# Reading a minibinder interface through its mutants

The target was a gamma-glutamylcyclotransferase family protein from scallops (Pectinidae), possibly a single domain of it, and the starting design was a helical minibinder of 72 residues. All structures and binding effects described here were computed, and however plausible, none was measured.

Target sequence: MSNSMFKVFVYGTLKRGQPNNKMMEGIFDGEVTYMGRGLTGKAYPLVISAAKWNLPCMLSVEGTGKKIHGEVFEVDQEMLGFLDLFEGHPDFYKRSQIIVQLTEDHDGRKLDPPGIHTCWCYFFLHYDRSYLTLPFLDNYNSWGPHGQMYDEEEREDNSKEAGKTKDGPR

Starting design: MTEFEEFLEVLEEVMEELNEEDREIAQEWKEKIEEMEENGEPDQPIFMEVKYVNAKFGHYPELNAVFHEIRA

The predicted pose of the binder on its target:
């Protein structure tokens, strides 16, 4: 059987330098490769849930919020299965395809023009209307201004928008 | 009994169905989570380990069901 590969856009705890990135570092039998960093082609709300785990939630309301910074990984079918279970798909997060503009490759070299990719993305599915009153982020950092891996764009936007990410996920 | 302890009880039941290699992997993770709880570590890092266990073994529906209760 030919080896099918899937692109996954991650915007939260799975990003490099975030708490769950080891999922993407080959601790499972499936294949996973970092492709680079980019930006969603469309705007989406990215909020921090006030629920038990303070998780980042991208909401499936296209055209609302901001274009979201994140990372693209390429995975095989087996690794996609592990991610589905990790994310509680389809009951908690449900993946859908989105357009991503890849602006840096796996070595951090700028891509000009950006690469255009269709990627799977895990959206938080069962939100109520109060989520849309939360601050909209364009970048997630679980550690906030006190964290070790704090990219300059995320810090700047957090400072302007909310500051809610200071505590990070628990 | 904590939610994490409930998850680990179900993991023990799943381990009876695993091959030797996967049983060893599950045992190591179970012991890690038990040690984290015993040491009084915060719930968030423990939950991260629980998510990794579910990524590997949550194709067993009884384990995945407890995982969903913890996430709720």
């Amino acid at each position: 059987m030919s080896n099918s590969m899937f692109k996954v856009f991650v915007y939260g705890t799975l990003k490099r330098g975030q708490p769950n990135n080891k999922m993407m570092e080959g601790i499972f039998d499936g294949e996973v490769t970092y492709m680079g960093r980019g930006l969603t082609g469309k705007a989406y709300p990215l909020v921090i849930s006030a629920a038990k785990w303070n998780l980042p939630c991208m909401l499936s309301v296209e055209g609302t919020g901001k274009k979201i910074h994140g990372e693209v990984f390429e995975v095989d079918q087996e690794m996609l299965g592990f991610l589905d279970l990790f994310e509680g798909h389809p009951d908690f997060y449900k993946r859908s395809q989105i357009i991503v503009q890849l602006t840096e490759d796996h070595d951090g070299r700028k891509l000009d023009p950006p690469g255009i990719h269709t990627c799977w993305c895990y959206f938080f599915l069962h939100y109520d209307r109060s989520y849309l009153t939360l601050p909209f982020l364009d970048n997630y950092n679980s550690w906030g201004p006190h964290g070790q891996m704090y990219d300059e764009e995320e810090r700047e936007d957090n400072s302007k928008e909310a500051g809610k990410t200071k505590d990070g996920p628990r | 009994m904590t939610e994490f302890e409930e998850f680990l009880e179900v993991l023990e039941e799943v381990m009876e169905e695993l091959n030797e290699e996967d049983r060893e992997i599950a045992q190591e993770w179970k012991e890690k989570i038990e040690e984290m709880e015993e040491n009084g570590e915060p719930d968030q890092p423990i939950f991260m380990e629980v998510k990794y266990v579910n990524a590997k073994f949550g194709h067993y529906p009884e384990l995945n069901a407890v995982f969903h209760e913890i996430r709720a």

The binder lay against the target mainly through its third helix. Its Asp43 and Phe47 rested on target Trp53, Met48 on Pro19 and Asn20, and Lys51 on Phe86. Binder Tyr52 and Ala55 covered a patch around target Met23 and Phe86. From the fourth helix, His68 and Arg71 reached target Phe92. Binder Glu3, Glu49 and Lys56 formed salt bridges with target Lys52, Lys22 and Asp29, respectively.

## 1. Gln44Trp and Ile70Asp

Together, Gln44Trp and Ile70Asp were strongly disfavored by the calculation. Binder Gln44 had only grazed target Trp53, while the backbone of Ile70 had hydrogen-bonded to target Lys52 and Trp53. The mutant could not be placed reliably. Either the bulky indole or the new charge may have disturbed this region.

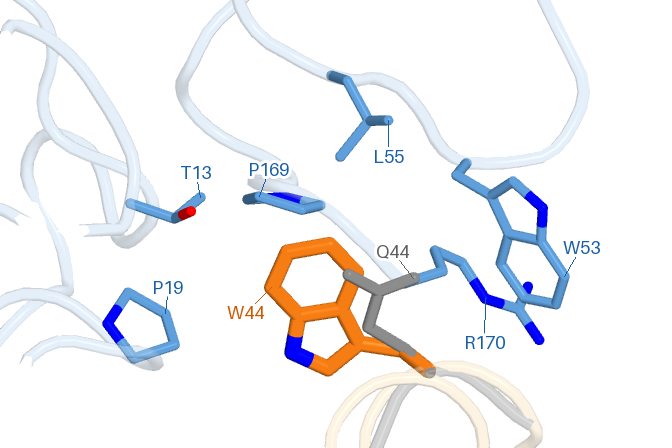
Gln44Trp laid onto the earlier pose near target Trp53 and Leu55, with the old side chain gray, the new one orange and target residues blue. Each close-up shows one of several predicted models, with close polar atoms joined by dashes; the text counts only contacts that most of the models share.

## 2. Asn64Phe

With Asn64Phe, predicted affinity decreased sharply. Asparagine in the fourth helix had hardly reached target Leu85, whereas phenylalanine packed against Leu85 and Gly88. These contacts do not explain the loss, but they show that added packing need not improve a design.

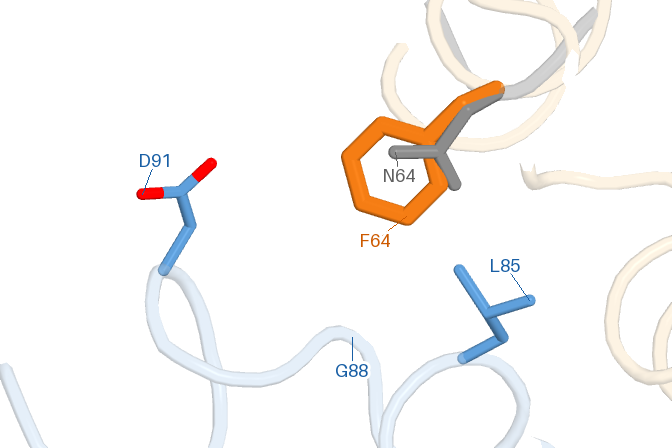
Asn64Phe with target Leu85, Gly88 and Asp91.

## 3. Phe47Tyr and Tyr52Phe

The pair Phe47Tyr and Tyr52Phe was predicted to be harmful. Binder residue 47 gained a hydroxyl and stayed on target Trp53. Residue 52 lost its hydroxyl and its hydrogen bond to target Asn20, but kept its packing. Binder Met48 also slipped off target Pro19. This mutant alone could not show which mutation was responsible.

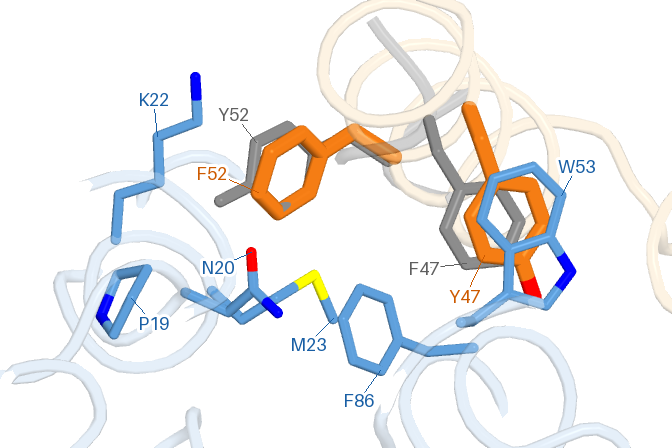
Phe47Tyr and Tyr52Phe among target Asn20, Met23, Trp53 and Phe86.

## 4. Phe47Met and Phe67Trp

A mutant carrying Phe47Met and Phe67Trp was predicted to bind far more weakly. Binder Phe47 had lain on target Trp53, and Phe67 had skimmed Leu85, Phe86 and Gly88. No dependable pose emerged. Flexible methionine may have been a poor substitute for a flat ring, or tryptophan may have been too large at 67.

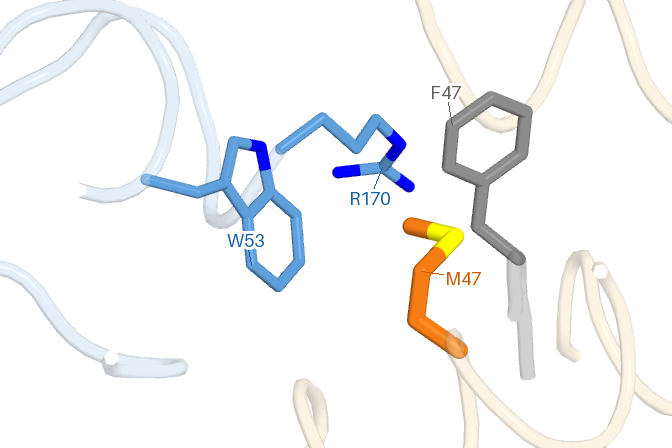
Phe47Met beside target Trp53 and Arg170.

## 5. Asp43Ile and Ala55Arg

Predicted affinity decreased steeply with Asp43Ile and Ala55Arg. Binder Asp43 had touched target Trp53, and Ala55 had nestled among Met23, Phe28, Phe82 and Phe86. The mutant's placement was uncertain. A long, charged arginine would plausibly fit that hydrophobic patch poorly, though the isoleucine could also have contributed.

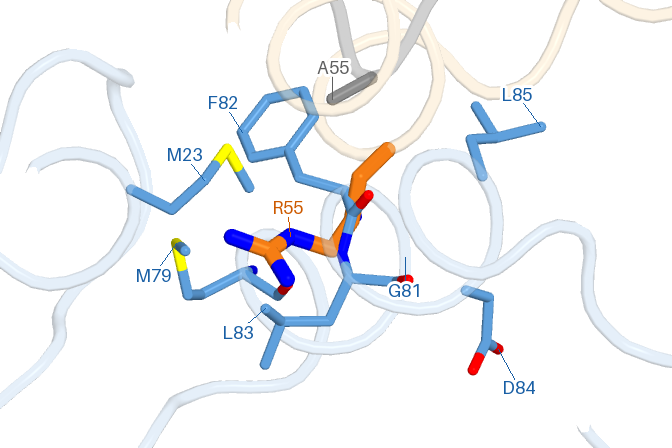
Ala55Arg laid onto the earlier pose near target Met23, Phe82 and Leu85.

## 6. Tyr52Phe and Arg71Met

The calculation strongly favored Tyr52Phe with Arg71Met, and this mutant became the running best. Binder Phe52 kept the packing on target Asn20, Lys22, Met23 and Phe86, without the hydrogen bond. Arg71 had hydrogen-bonded to the backbone of target Phe86 and touched Phe92; Met71 packed on Glu87 and Phe92.

The pose shifted, giving binder Lys51 a salt bridge with target Glu87. Meanwhile, binder Ala55 left target Phe82, and Lys56 lost its bridge to Asp29. An uncharged methionine may have suited the aromatic surface better, but the gain belonged to the pair.

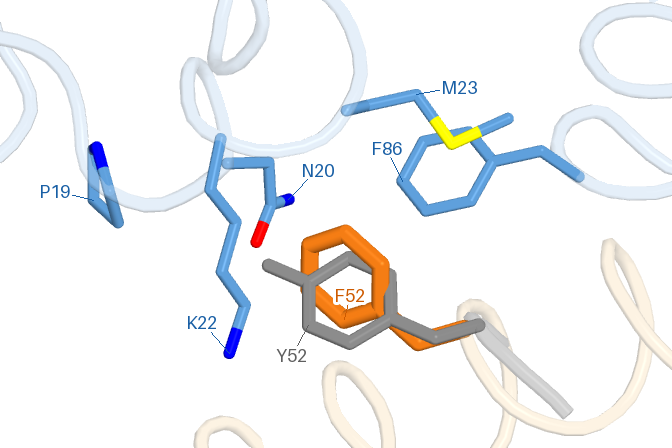
Tyr52Phe with target Pro19, Asn20, Lys22, Met23 and Phe86.

## 7. His59Tyr

His59Tyr was predicted to be harmless but no help, so the running best stood. Both rings, carried on a binder loop, only brushed target Leu85, which probably left little to gain or lose.

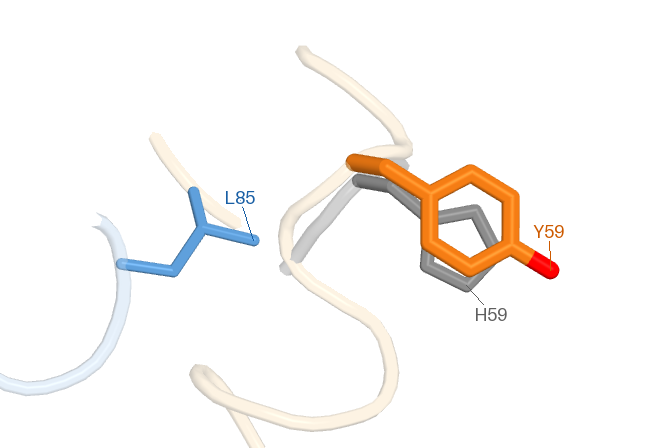
His59Tyr near target Leu85.

## 8. Phe52Glu

Phe52Glu was heavily disfavored by the calculation. The binder's ring had spanned target Asn20, Lys22, Met23 and Phe86, and with glutamate no convincing complex formed. Although Lys22 offered an opposite charge nearby, losing the ring and putting a carboxylate against nonpolar side chains probably cost much more.

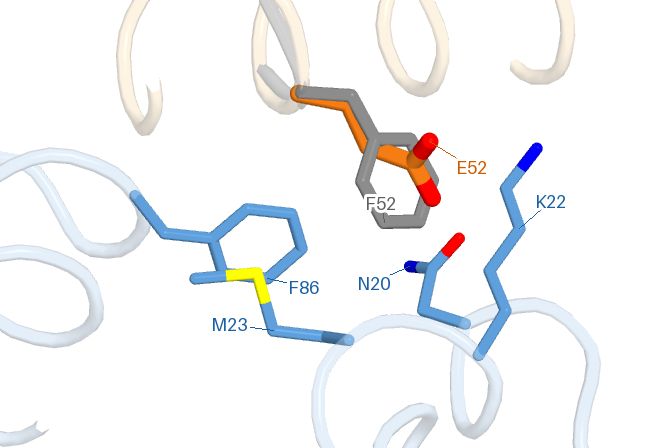
Phe52Glu laid onto the earlier pose among target Asn20, Lys22, Met23 and Phe86.

## 9. Phe47Arg and Phe67Lys

Combining Phe47Arg with Phe67Lys was predicted to be very harmful. Binder Arg47 still lay on target Trp53, and Lys67 exchanged the ring's glancing contacts for a hydrogen bond to the backbone of target Leu85.

The binder shifted and regained the bridge from Lys56 to target Asp29. However, its Glu3 and Lys51 lost their bridges to target Lys52 and Glu87, and its Phe4 came off Trp53. The two rings may have helped hold the binder in position.

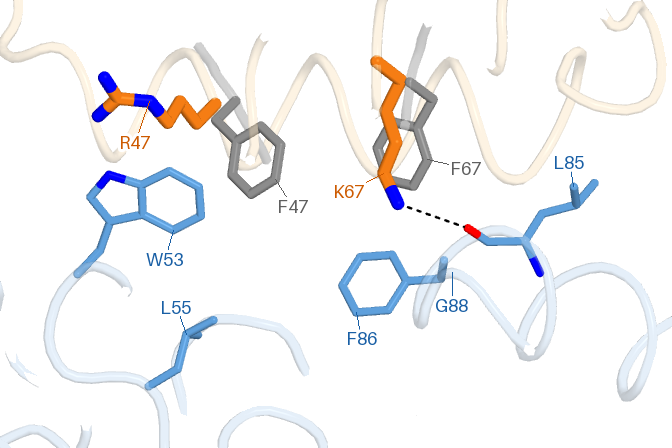
Phe47Arg and Phe67Lys with target Trp53, Leu85 and Phe86.

## 10. Lys51Val

Lys51Val alone was predicted to weaken binding greatly. The binder's lysine had laid its hydrocarbon stem on target Phe86 and paired its charge with Glu87. With valine, the pose became unreliable. Short, uncharged and less suited to a helix, valine presumably could fill neither role.

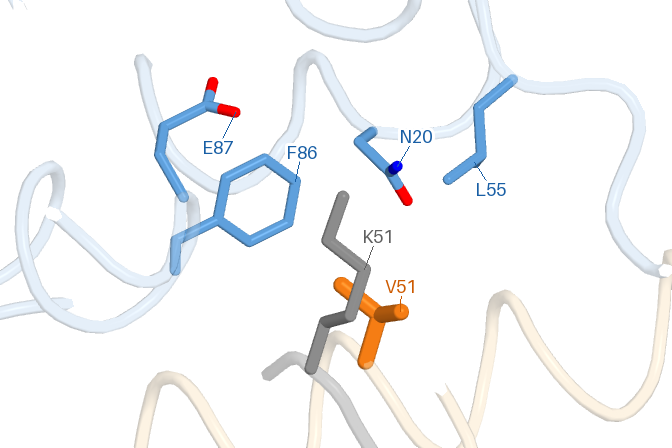
Lys51Val beside target Phe86 and Glu87.

## 11. Glu41Gln

Predicted affinity was essentially unchanged by Glu41Gln, which was not kept. Neither side chain on this binder loop made lasting contact with the target, so the charge apparently mattered little.

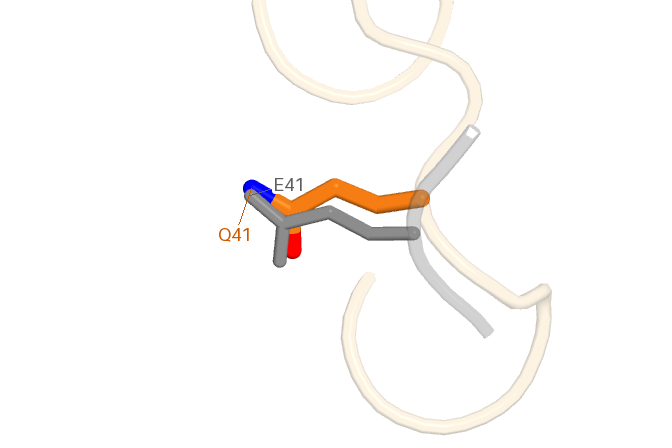
Glu41Gln, with no target residue close enough to be drawn.

## 12. Met48Phe

The Met48Phe mutant was predicted to bind more tightly and became the running best. In the previous design, binder Met48 had packed only on target Asn20; phenylalanine reached Pro19 and Leu55 as well. The broad, rigid ring probably filled this site better, outweighing a lost contact between binder Gln44 and target Tyr150.

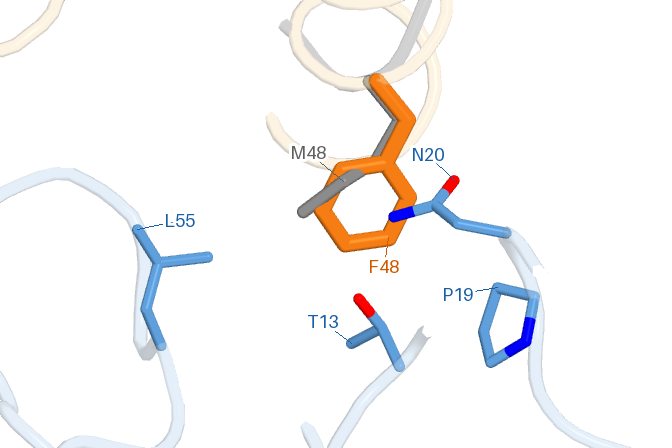
Met48Phe with target Thr13, Pro19, Asn20 and Leu55.

## 13. Glu3Lys and Phe48Leu

With Glu3Lys and Phe48Leu, predicted affinity decreased greatly. Reversing the charge at binder residue 3 removed its salt bridge with target Lys52, and Leu48 retained only Asn20 of the ring's partners. Binder Gln44 gained packing on target Trp53, but His68 and Ala72 left target Phe92, and Met71 left Glu87. Leucine's shorter reach resembled methionine's, though its effect could not be separated from the charge reversal.

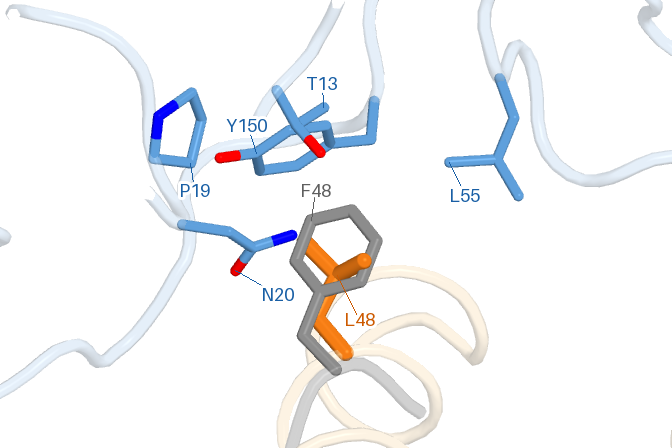
Phe48Leu near target Pro19, Asn20 and Leu55.

## 14. Phe52Tyr

The reversion Phe52Tyr was predicted to be neutral, and Phe52 stayed. The binder's tyrosine kept the same packing and added hydrogen bonds to target Asn20 and the backbone of Pro19. These may merely have repaid the cost of removing the hydroxyl from water.

Since either ring served here, Arg71Met probably drove the gain in mutant 6, and Phe47Tyr the loss in mutant 3, although the backgrounds differed.

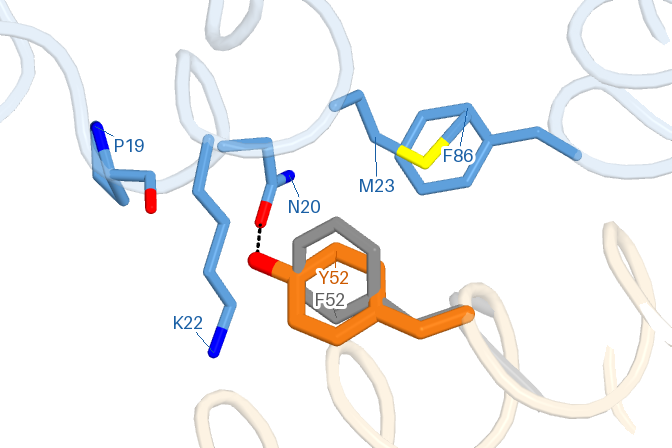
Phe52Tyr with target Pro19, Asn20, Met23 and Phe86.

## 15. Ala55Arg and His59Met

Ala55Arg with His59Met was strongly disfavored by the calculation. Binder Ala55 had fitted against target Met23, Phe28 and Phe86, while His59 had scarcely met Leu85. The mutant found no trustworthy pose. Since residue 59 had tolerated tyrosine and both Arg55 mutants fared badly, arginine was the likelier cause.

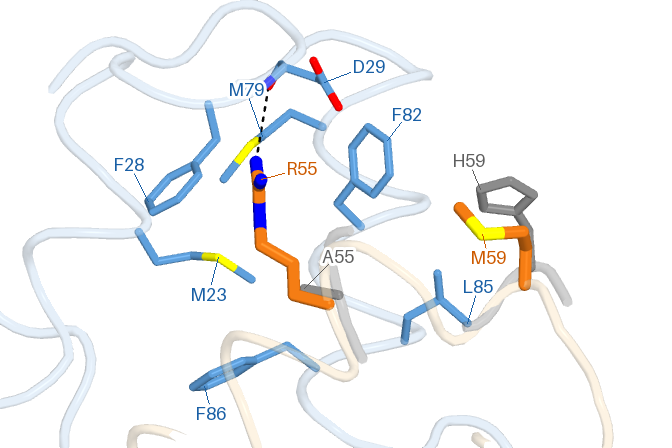
Ala55Arg and His59Met near target Met23, Phe28, Leu85 and Phe86.

## 16. His59Asp

His59Asp made no appreciable difference to predicted affinity and was not carried forward. Like histidine, the binder's aspartate only grazed target Leu85, suggesting that this loop position was largely indifferent to size and charge.

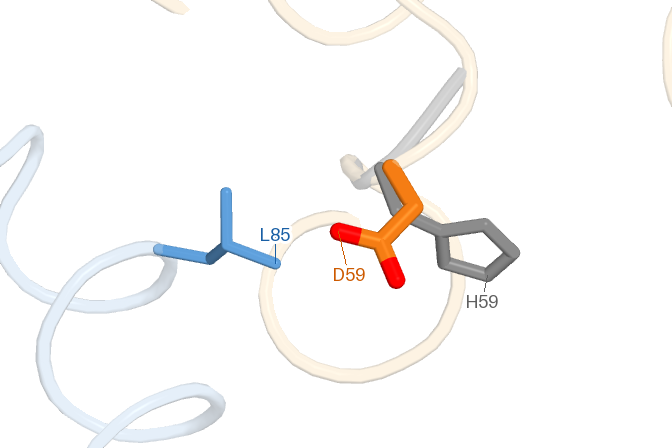
His59Asp near target Leu85.

## What the target wanted from a binder

The best design was mutant 12, carrying Met48Phe, Tyr52Phe and Arg71Met. It was predicted to bind far more tightly than the starting design, and its interface was modelled with confidence.

Final design: MTEFEEFLEVLEEVMEELNEEDREIAQEWKEKIEEMEENGEPDQPIFFEVKFVNAKFGHYPELNAVFHEIMA

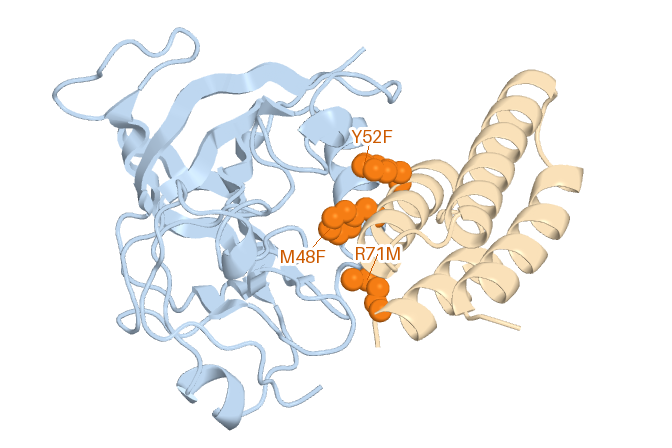
The final complex, with the target pale blue, the binder pale orange and side chains that differ from the start as orange spheres.

The predictions favored an aromatic face on the binder's third helix: Phe47 against target Trp53 and Leu55, Phe48 against Pro19, Asn20 and Leu55, and Phe or Tyr at 52 against Met23 and Phe86. Beside these, they favored the long, positive Lys51 for target Phe86 and Glu87, and probably a small residue at 55. On the fourth helix, the preference appeared to be for nonpolar Met71 against target Phe92 and Tyr93. The best design also retained the salt bridges from binder Glu3 and Glu49 to target Lys52 and Lys22, though neither was tested alone.

The calculation argued against glutamate at binder position 52, valine at 51 and phenylalanine at 64. Arginine at 55 and replacements of Phe47 or Phe67 also looked unwise, although that evidence came only from double mutants. Loop positions 41 and 59 offered little in either direction, and extra hydrogen bonds did not by themselves raise predicted affinity.